The target is a DUF3861 family protein from Flavobacteriaceae: MLKRNNTYRLSLESLSLKDELAQSSTIKLAFENHDDIFIIIESLKEKNPFGDKNQAVEFAIGIKLFTEVMIRNRKHPLFEDFFSRGPDLYEKN

The starting design is a 93-residue minibinder: SEEEEEETERLAEIALRLVEYYSEKGRSPAVTAMFALAAITRAPDPEKAYRRVSSRLKDEKIKEALKALFAYYESAGPDSDFGRVLRMMAEGQ

The predicted pose of the binder on its target:
Amino acid sequence: MLKRNNTYRLSLESLSLKDELAQSSTIKLAFENHDDIFIIIESLKEKNPFGDKNQAVEFAIGIKLFTEVMIRNRKHPLFEDFFSRGPDLYEKN
Amino acid sequence: SEEEEEETERLAEIALRLVEYYSEKGRSPAVTAMFALAAITRAPDPEKAYRRVSSRLKDEKIKEALKALFAYYESAGPDSDFGRVLRMMAEGQ
Repeated sequence: MLKRNNTYRLSLESLSLKDELAQSSTIKLAFENHDDIFIIIESLKEKNPFGDKNQAVEFAIGIKLFTEVMIRNRKHPLFEDFFSRGPDLYEKN
Repeated sequence: SEEEEEETERLAEIALRLVEYYSEKGRSPAVTAMFALAAITRAPDPEKAYRRVSSRLKDEKIKEALKALFAYYESAGPDSDFGRVLRMMAEGQ
């Protein structure tokens, strides 16, 4: 496999809204990612950590998108505590 | 190897100490489990480290969060974006 990144399109379409007068919307997001997201999705559906395969798909996509934003924004106050120096427990005595 | 088993045990112990540390600081089960997972996945045998940590965890909420996150890690693999976040967390960067 010689490609550097996979390319994807994520689409979200509103089907029915609580506000009956609200107009439907569609968002399409094209992006590249190193990971094969469909392999992750299928593996996670098989492991089925929440007892619902639809939730495995939601979790797979959710973690992927969250992680990508997190990596690109490590210094943002929302994420910086994950990357700041913690207790000195990894050092060997 | 024997060296790899010793390192796996050491990192499982570090993960358990991280659970104590972040729990005492009042962090959520999800955040606490993420830091434990960062240590677990540094082990030469992450699955063995995970099983050791999971069997010794007393807090069921942390145990369940860790279970779901480890399932994601197994699905995505160590070279994924999620794997990179875990390494960055362990390194404090």

Binder helix 4 lies against a largely hydrophobic patch that includes target I40, L44, F50, F59 and I63. Helix 5 reaches from target N33 and K64 across to I71 and F83, while helices 1 and 2 meet the target's C-terminal stretch, from D81 to K92. Both chains have a D81 and an F82. All structures and outcomes here come from computation, and none has been measured.

## Variant 1: S75->L

S75->L ranks far lower than the starting design. The serine, on helix 4, hydrogen-bonds to target S43 and rests against L44. Leucine is bulkier and lacks the hydroxyl, which may explain the drop, but the variant cannot be placed reliably on the target.

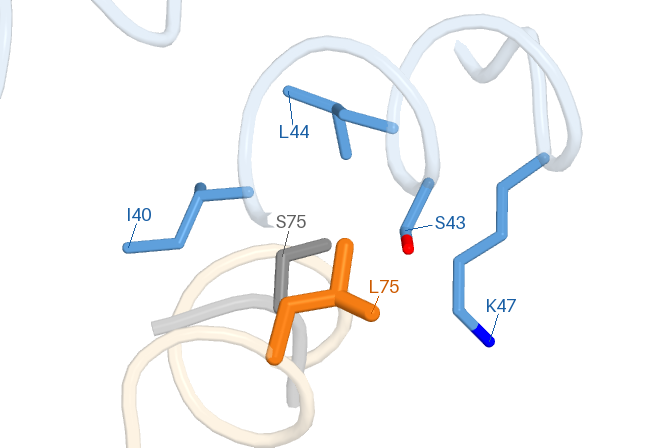
Binder S75->L near target I40, S43, L44 and K47, with the old side chain gray, the new one orange and target residues blue. Dashes in these pictures mark polar contacts in a single prediction; the text goes by what most predictions agree on, which may be fewer bonds.

## Variant 2: F35->K

F35->K is predicted to strengthen binding. The helix 2 phenylalanine only leans on target F82. Lysine keeps that contact and adds hydrogen bonds to the backbone of target F82 and S84, probably because its long chain can both pack and deliver an amino group to carbonyls. The change is carried forward.

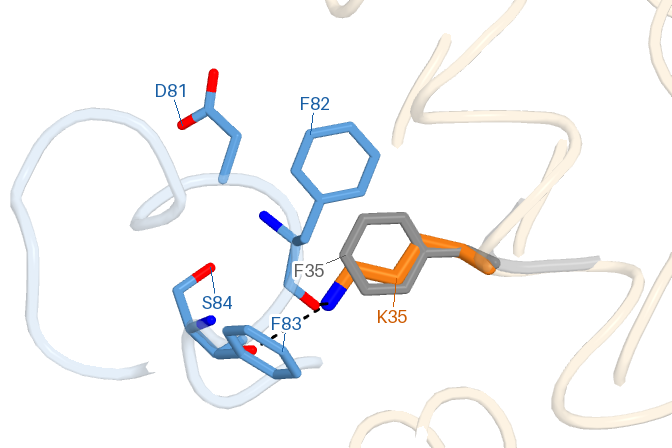
Binder F35->K beside target D81, F82, F83 and S84.

## Variant 3: L18->K/E74->M

L18->K/E74->M is expected to be a far weaker binder than the best design so far. It puts a charge where leucine covers target P87 and L89, and removes the glutamate paired with target K47. Either could be costly, and no dependable model of the new contacts emerges.

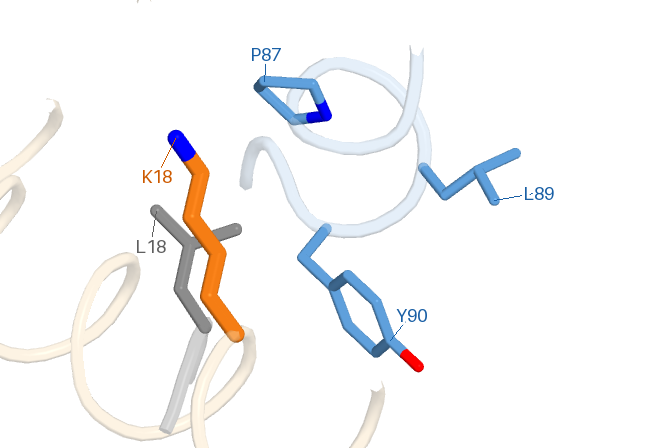
Binder L18->K near target P87, L89 and Y90.

## Variant 4: F82->Y

With F82->Y, the binder ranks lower. Phenylalanine on helix 5 sits against target I63, whereas tyrosine only grazes I63 and T67. Binder Y72 also loses its hydrogen bond to the backbone of target K64. The added hydroxyl seems to fit poorly at this nonpolar contact.

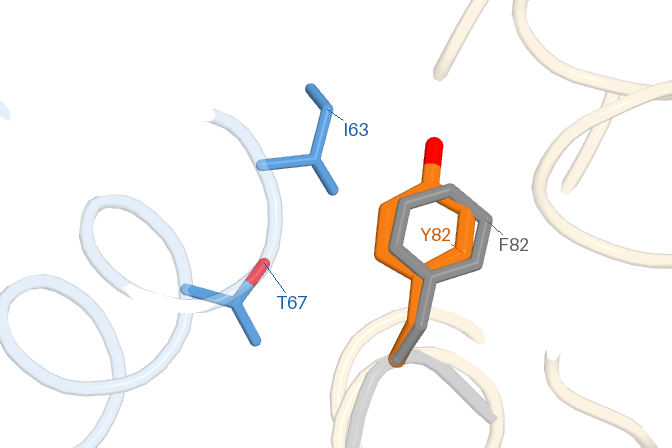
Binder F82->Y beside target I63 and T67.

## Variant 5: V31->L

V31->L leaves the ranking about the same. Both side chains touch target D81 and F82, so the extra carbon finds no new partner, and binder K35 loses its bond to target S84. Valine stays.

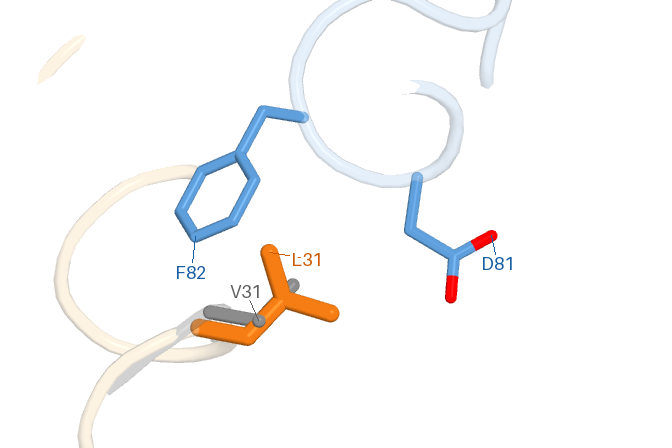
Binder V31->L beside target D81 and F82.

## Variant 6: A68->G/D81->Y

A68->G/D81->Y is predicted to weaken binding greatly. Binder D81 forms hydrogen bonds with target N33 and D35 and a salt bridge with K64. Tyrosine gives these up and lies against target E68 and I71. Glycine, meanwhile, loosens the contact with target F50 and F59, so both changes may contribute.

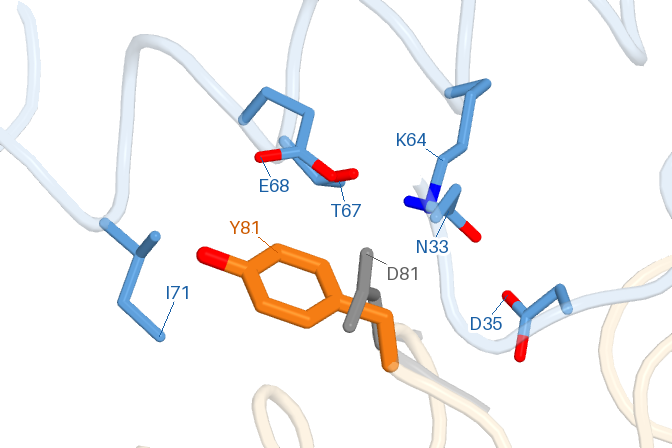
Binder D81->Y among target N33, D35, K64, E68 and I71.

## Variant 7: Y72->F

Y72->F ranks far lower. The ring, on helix 4, still meets target I40, A60 and I63, but loses L44, F59 and the hydrogen bond to the K64 backbone. The hydroxyl is the only chemical difference, and it may help seat the ring as well as offer a polar contact.

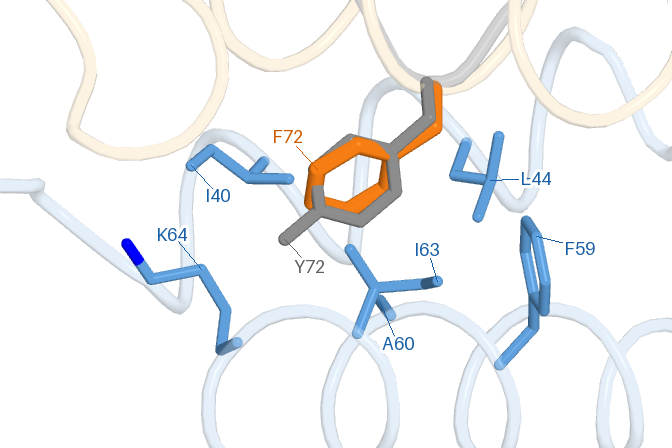
Binder Y72->F among target I40, L44, F59, A60, I63 and K64.

## Variant 8: A68->P

A68->P is expected to make a stronger binder. Proline keeps alanine's contacts with target F50 and F59 and adds P49, which suggests that it covers this nonpolar patch more fully. Nearby, binder S75 gains a hydrogen bond to the backbone of target L44, although binder Y72 loses its bond to target K64. P68 joins K35 in the best design so far.

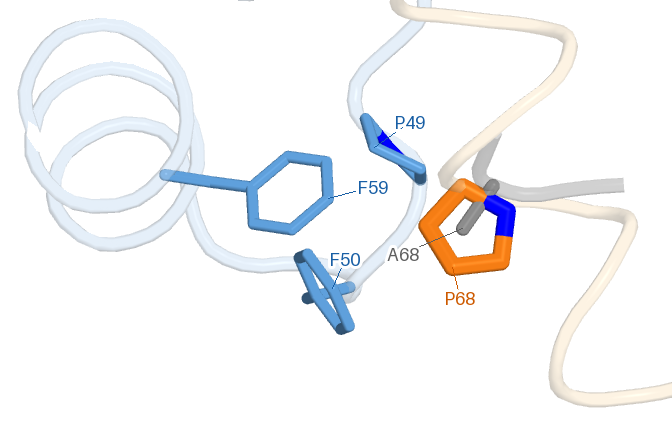
Binder A68->P beside target P49, F50 and F59.

## Variant 9: M88->Y

Predicted binding is essentially unchanged by M88->Y. Tyrosine lies against target R74 and F83 just as methionine does. This helix 5 position appears to accept a ring without profiting from it, and methionine is retained.

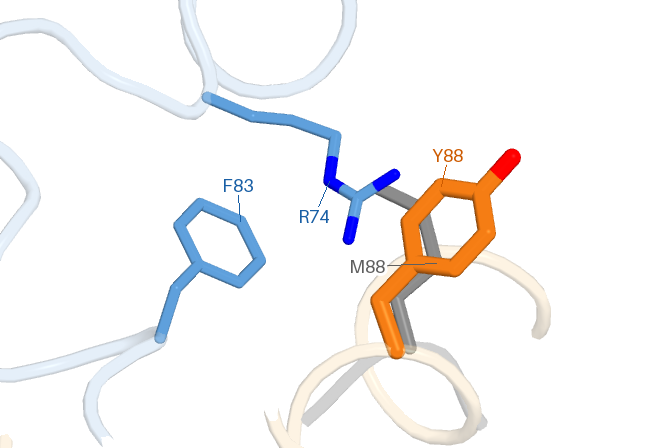
Binder M88->Y beside target R74 and F83.

## Variant 10: A38->G/Y72->F

A38->G/Y72->F ranks far lower than the best design so far. Binder position 38 only brushes target Y90 either way. F72 loses target F59 and picks up K64. The earlier single change points to the missing hydroxyl, yet the hydrogen bond to target K64 is already absent here, so that bond alone cannot explain the preference for tyrosine.

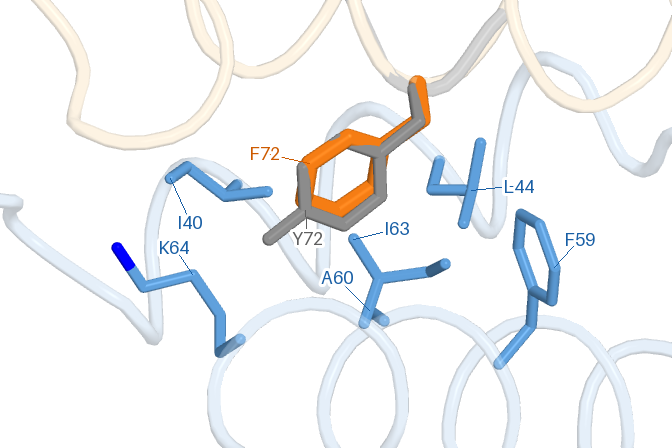
Binder Y72->F near target I40, F59, A60, I63 and K64.

## Variant 11: P68->F

P68->F ranks about level with the best design so far. Phenylalanine reaches the same target residues, P49, F50 and F59, suggesting that covering them matters more than proline's rigidity. Proline stays.

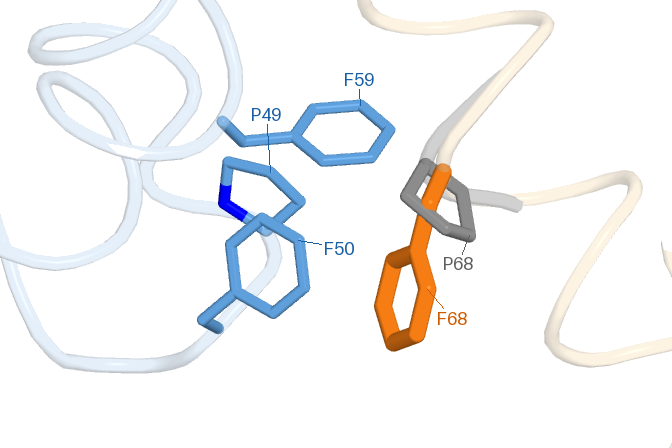
Binder P68->F beside target P49, F50 and F59.

## Variant 12: R10->M

R10->M is predicted to weaken binding. Arginine on helix 1 hydrogen-bonds to the backbone of target Y90 and lies along K92, despite their like charges. Methionine touches only target E91, and the salt bridge from binder E7 to target K92 also disappears. These polar losses probably outweigh any relief from repulsion.

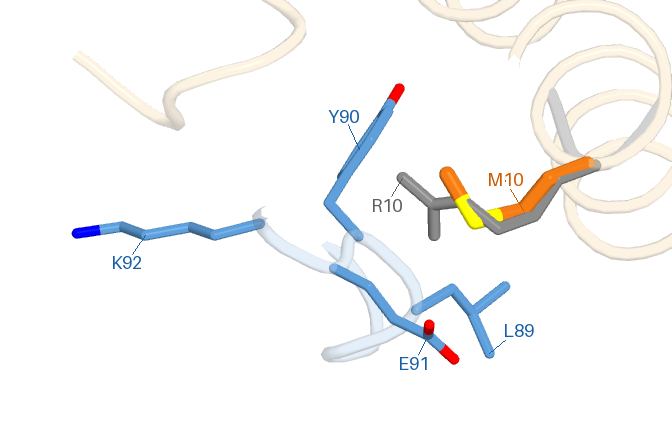
Binder R10->M near target L89, Y90, E91 and K92.

## Variant 13: L11->Y/P68->A

A weaker binder is expected from L11->Y/P68->A. Tyrosine meets target Y90 as leucine does, while alanine gives up target P49 and binder S75 loses its bond to target L44. Undoing the proline is a plausible cause, though the tyrosine's effect is not isolated.

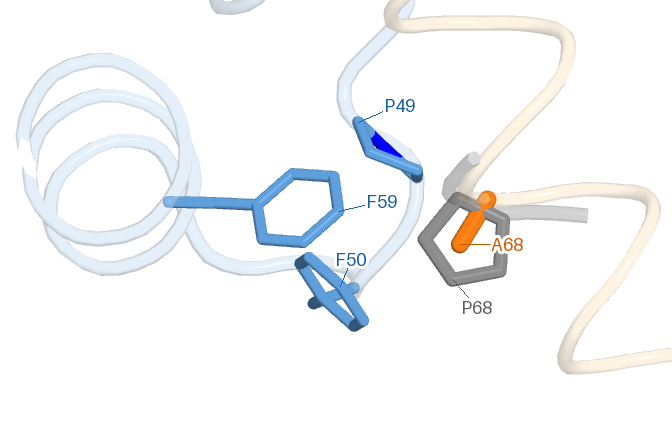
Binder P68->A beside target P49, F50 and F59.

## Variant 14: A30->H

A30->H makes little difference to the ranking. Alanine on helix 2 only skims target F82, and histidine finds no lasting partner. The position appears peripheral, and the change is not kept.

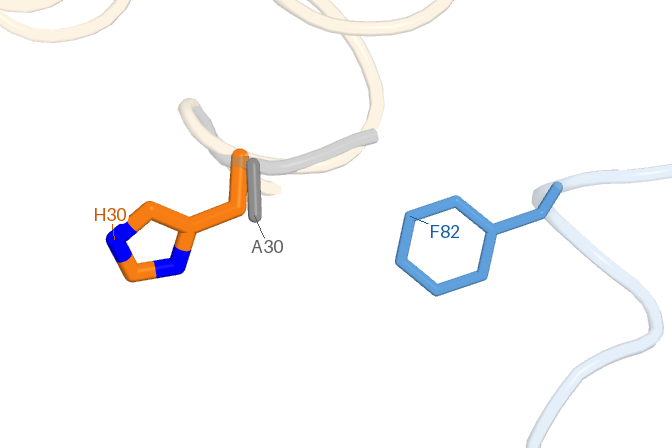
Binder A30->H near target F82.

## Variant 15: R27->K/A71->Y

R27->K/A71->Y ranks higher. In the binder loop, lysine preserves arginine's packing and salt bridge with target D81. On helix 4, tyrosine extends alanine's contact with target P49 to K47, and neighboring Y72 regains target L44 as binder S75 loses its bond there. The broad ring may supply the gain, but neither change is tested alone. Both are carried forward.

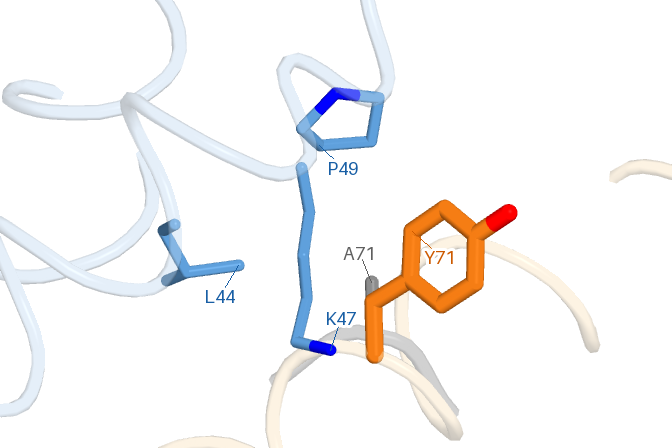
Binder A71->Y near target L44, K47 and P49.

## Variant 16: T41->A/M89->I

T41->A/M89->I is expected to be a weaker binder. Position 41 has no consistent contact with the target before or after. Isoleucine keeps methionine's partners, target F82 and F83, while binder V85 loses target T67. These small differences do not clearly explain the result.

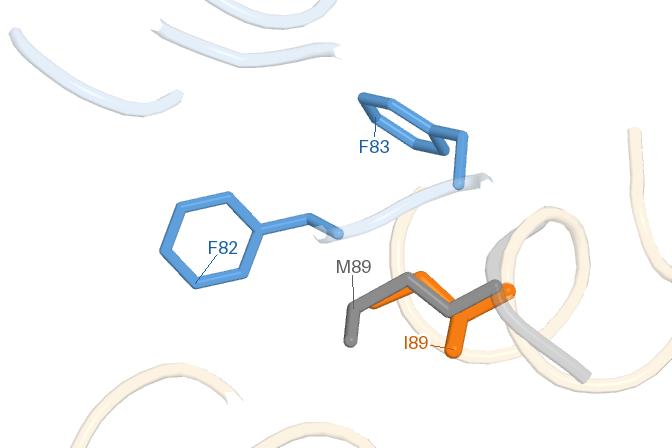
Binder M89->I beside target F82 and F83.

## Variant 17: R42->L/E74->W

R42->L/E74->W is predicted to weaken binding sharply. Leucine still rests on target Y90, but tryptophan forfeits the salt bridge to target K47 and forms no stable contact in return. The lost charge pair is a likely contributor, although binder E74 is never changed alone.

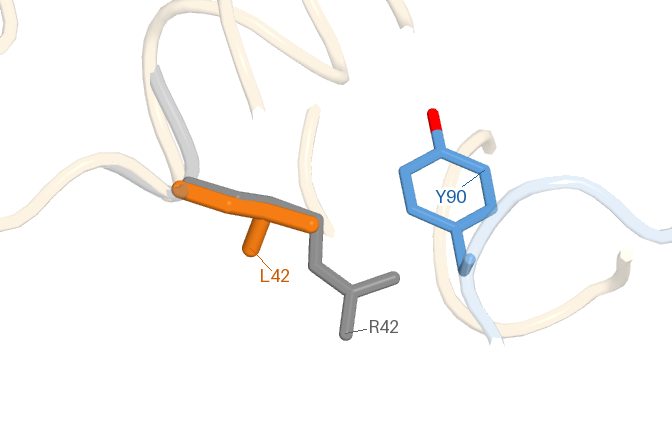
Binder R42->L beside target Y90.

## Variant 18: S75->M/D81->W

With S75->M/D81->W, the design ranks far lower. Methionine touches target S43 without serine's hydrogen bond. Tryptophan keeps the main-chain bond to target D35, bonds to T67 and lies across T67, E68 and I71, but abandons N33 and K64. The added bulk apparently cannot replace the original polar pairings.

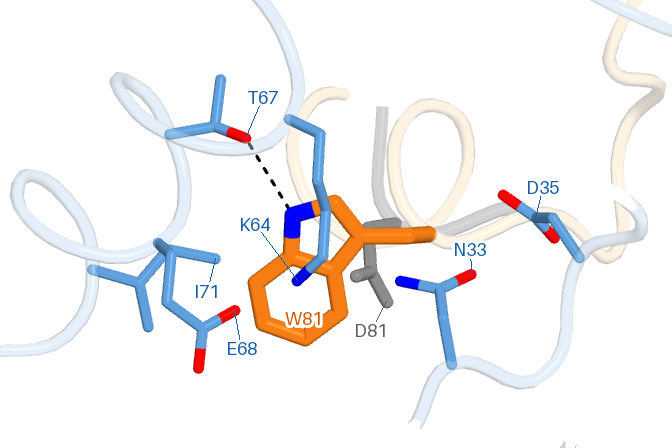
Binder D81->W among target N33, D35, K64, T67, E68 and I71.

## Variant 19: S75->L/M89->F

S75->L/M89->F is expected to be a much weaker binder. Phenylalanine adds target M70 to the contacts with F82 and F83. Leucine meets target S43 and L44 without a hydrogen bond, and binder E74 loses its salt bridge to target K47. Since S75->L also ranks far lower alone, it is the likelier cause.

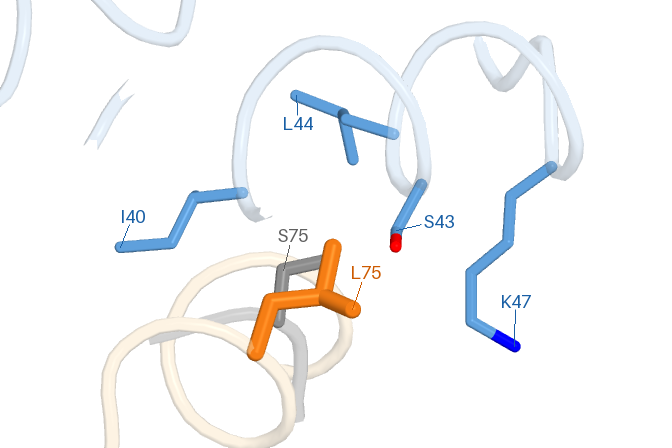
Binder S75->L near target I40, S43, L44 and K47.

## The final design and what the target favors

The best design overall is variant 15, which carries R27->K/F35->K/A68->P/A71->Y. It ranks far higher than the start, and its interface is predicted with confidence.

Its sequence is: SEEEEEETERLAEIALRLVEYYSEKGKSPAVTAMKALAAITRAPDPEKAYRRVSSRLKDEKIKEALKPLFYYYESAGPDSDFGRVLRMMAEGQ

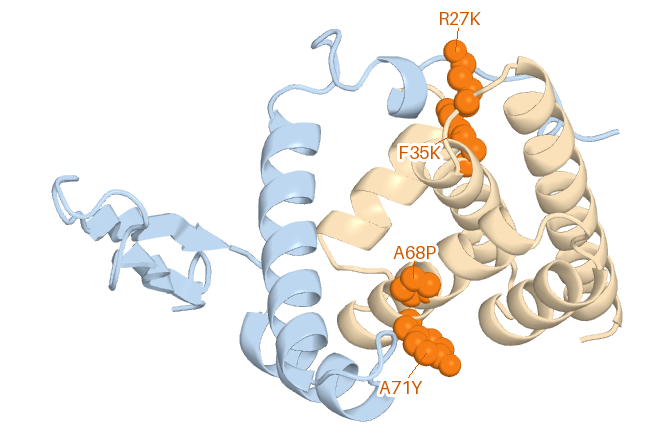
The final complex, with the target pale blue, the binder pale orange and the side chains that differ from the start as orange spheres.

The predictions favor hydrophobic coverage bordered by well-placed polar groups. On binder helix 4, that means tyrosine at 72 against target I40, F59 and I63, a small serine at 75 bonded to target S43, and proline or phenylalanine at 68 reaching target P49. Binder Y71 and E74 appear to suit target K47, though the evidence comes from paired changes. On helix 5, the predictions favor phenylalanine at 82 against target I63 and, again from paired changes, aspartate at 81 facing target N33 and K64. Along the target's C-terminal stretch, they favor long hydrogen-bond donors that reach its backbone, as binder K35 and R10 do.

Changes predicted to be costly include removing the hydroxyl of binder Y72, adding one to binder F82, enlarging S75 and replacing R10 with methionine. Variants that remove the binder's acids at 74 or 81, or put a charge at 18, also rank far lower, though each carries a second change. Larger side chains at binder positions 30, 31 and 88 are tolerated but bring no predicted gain.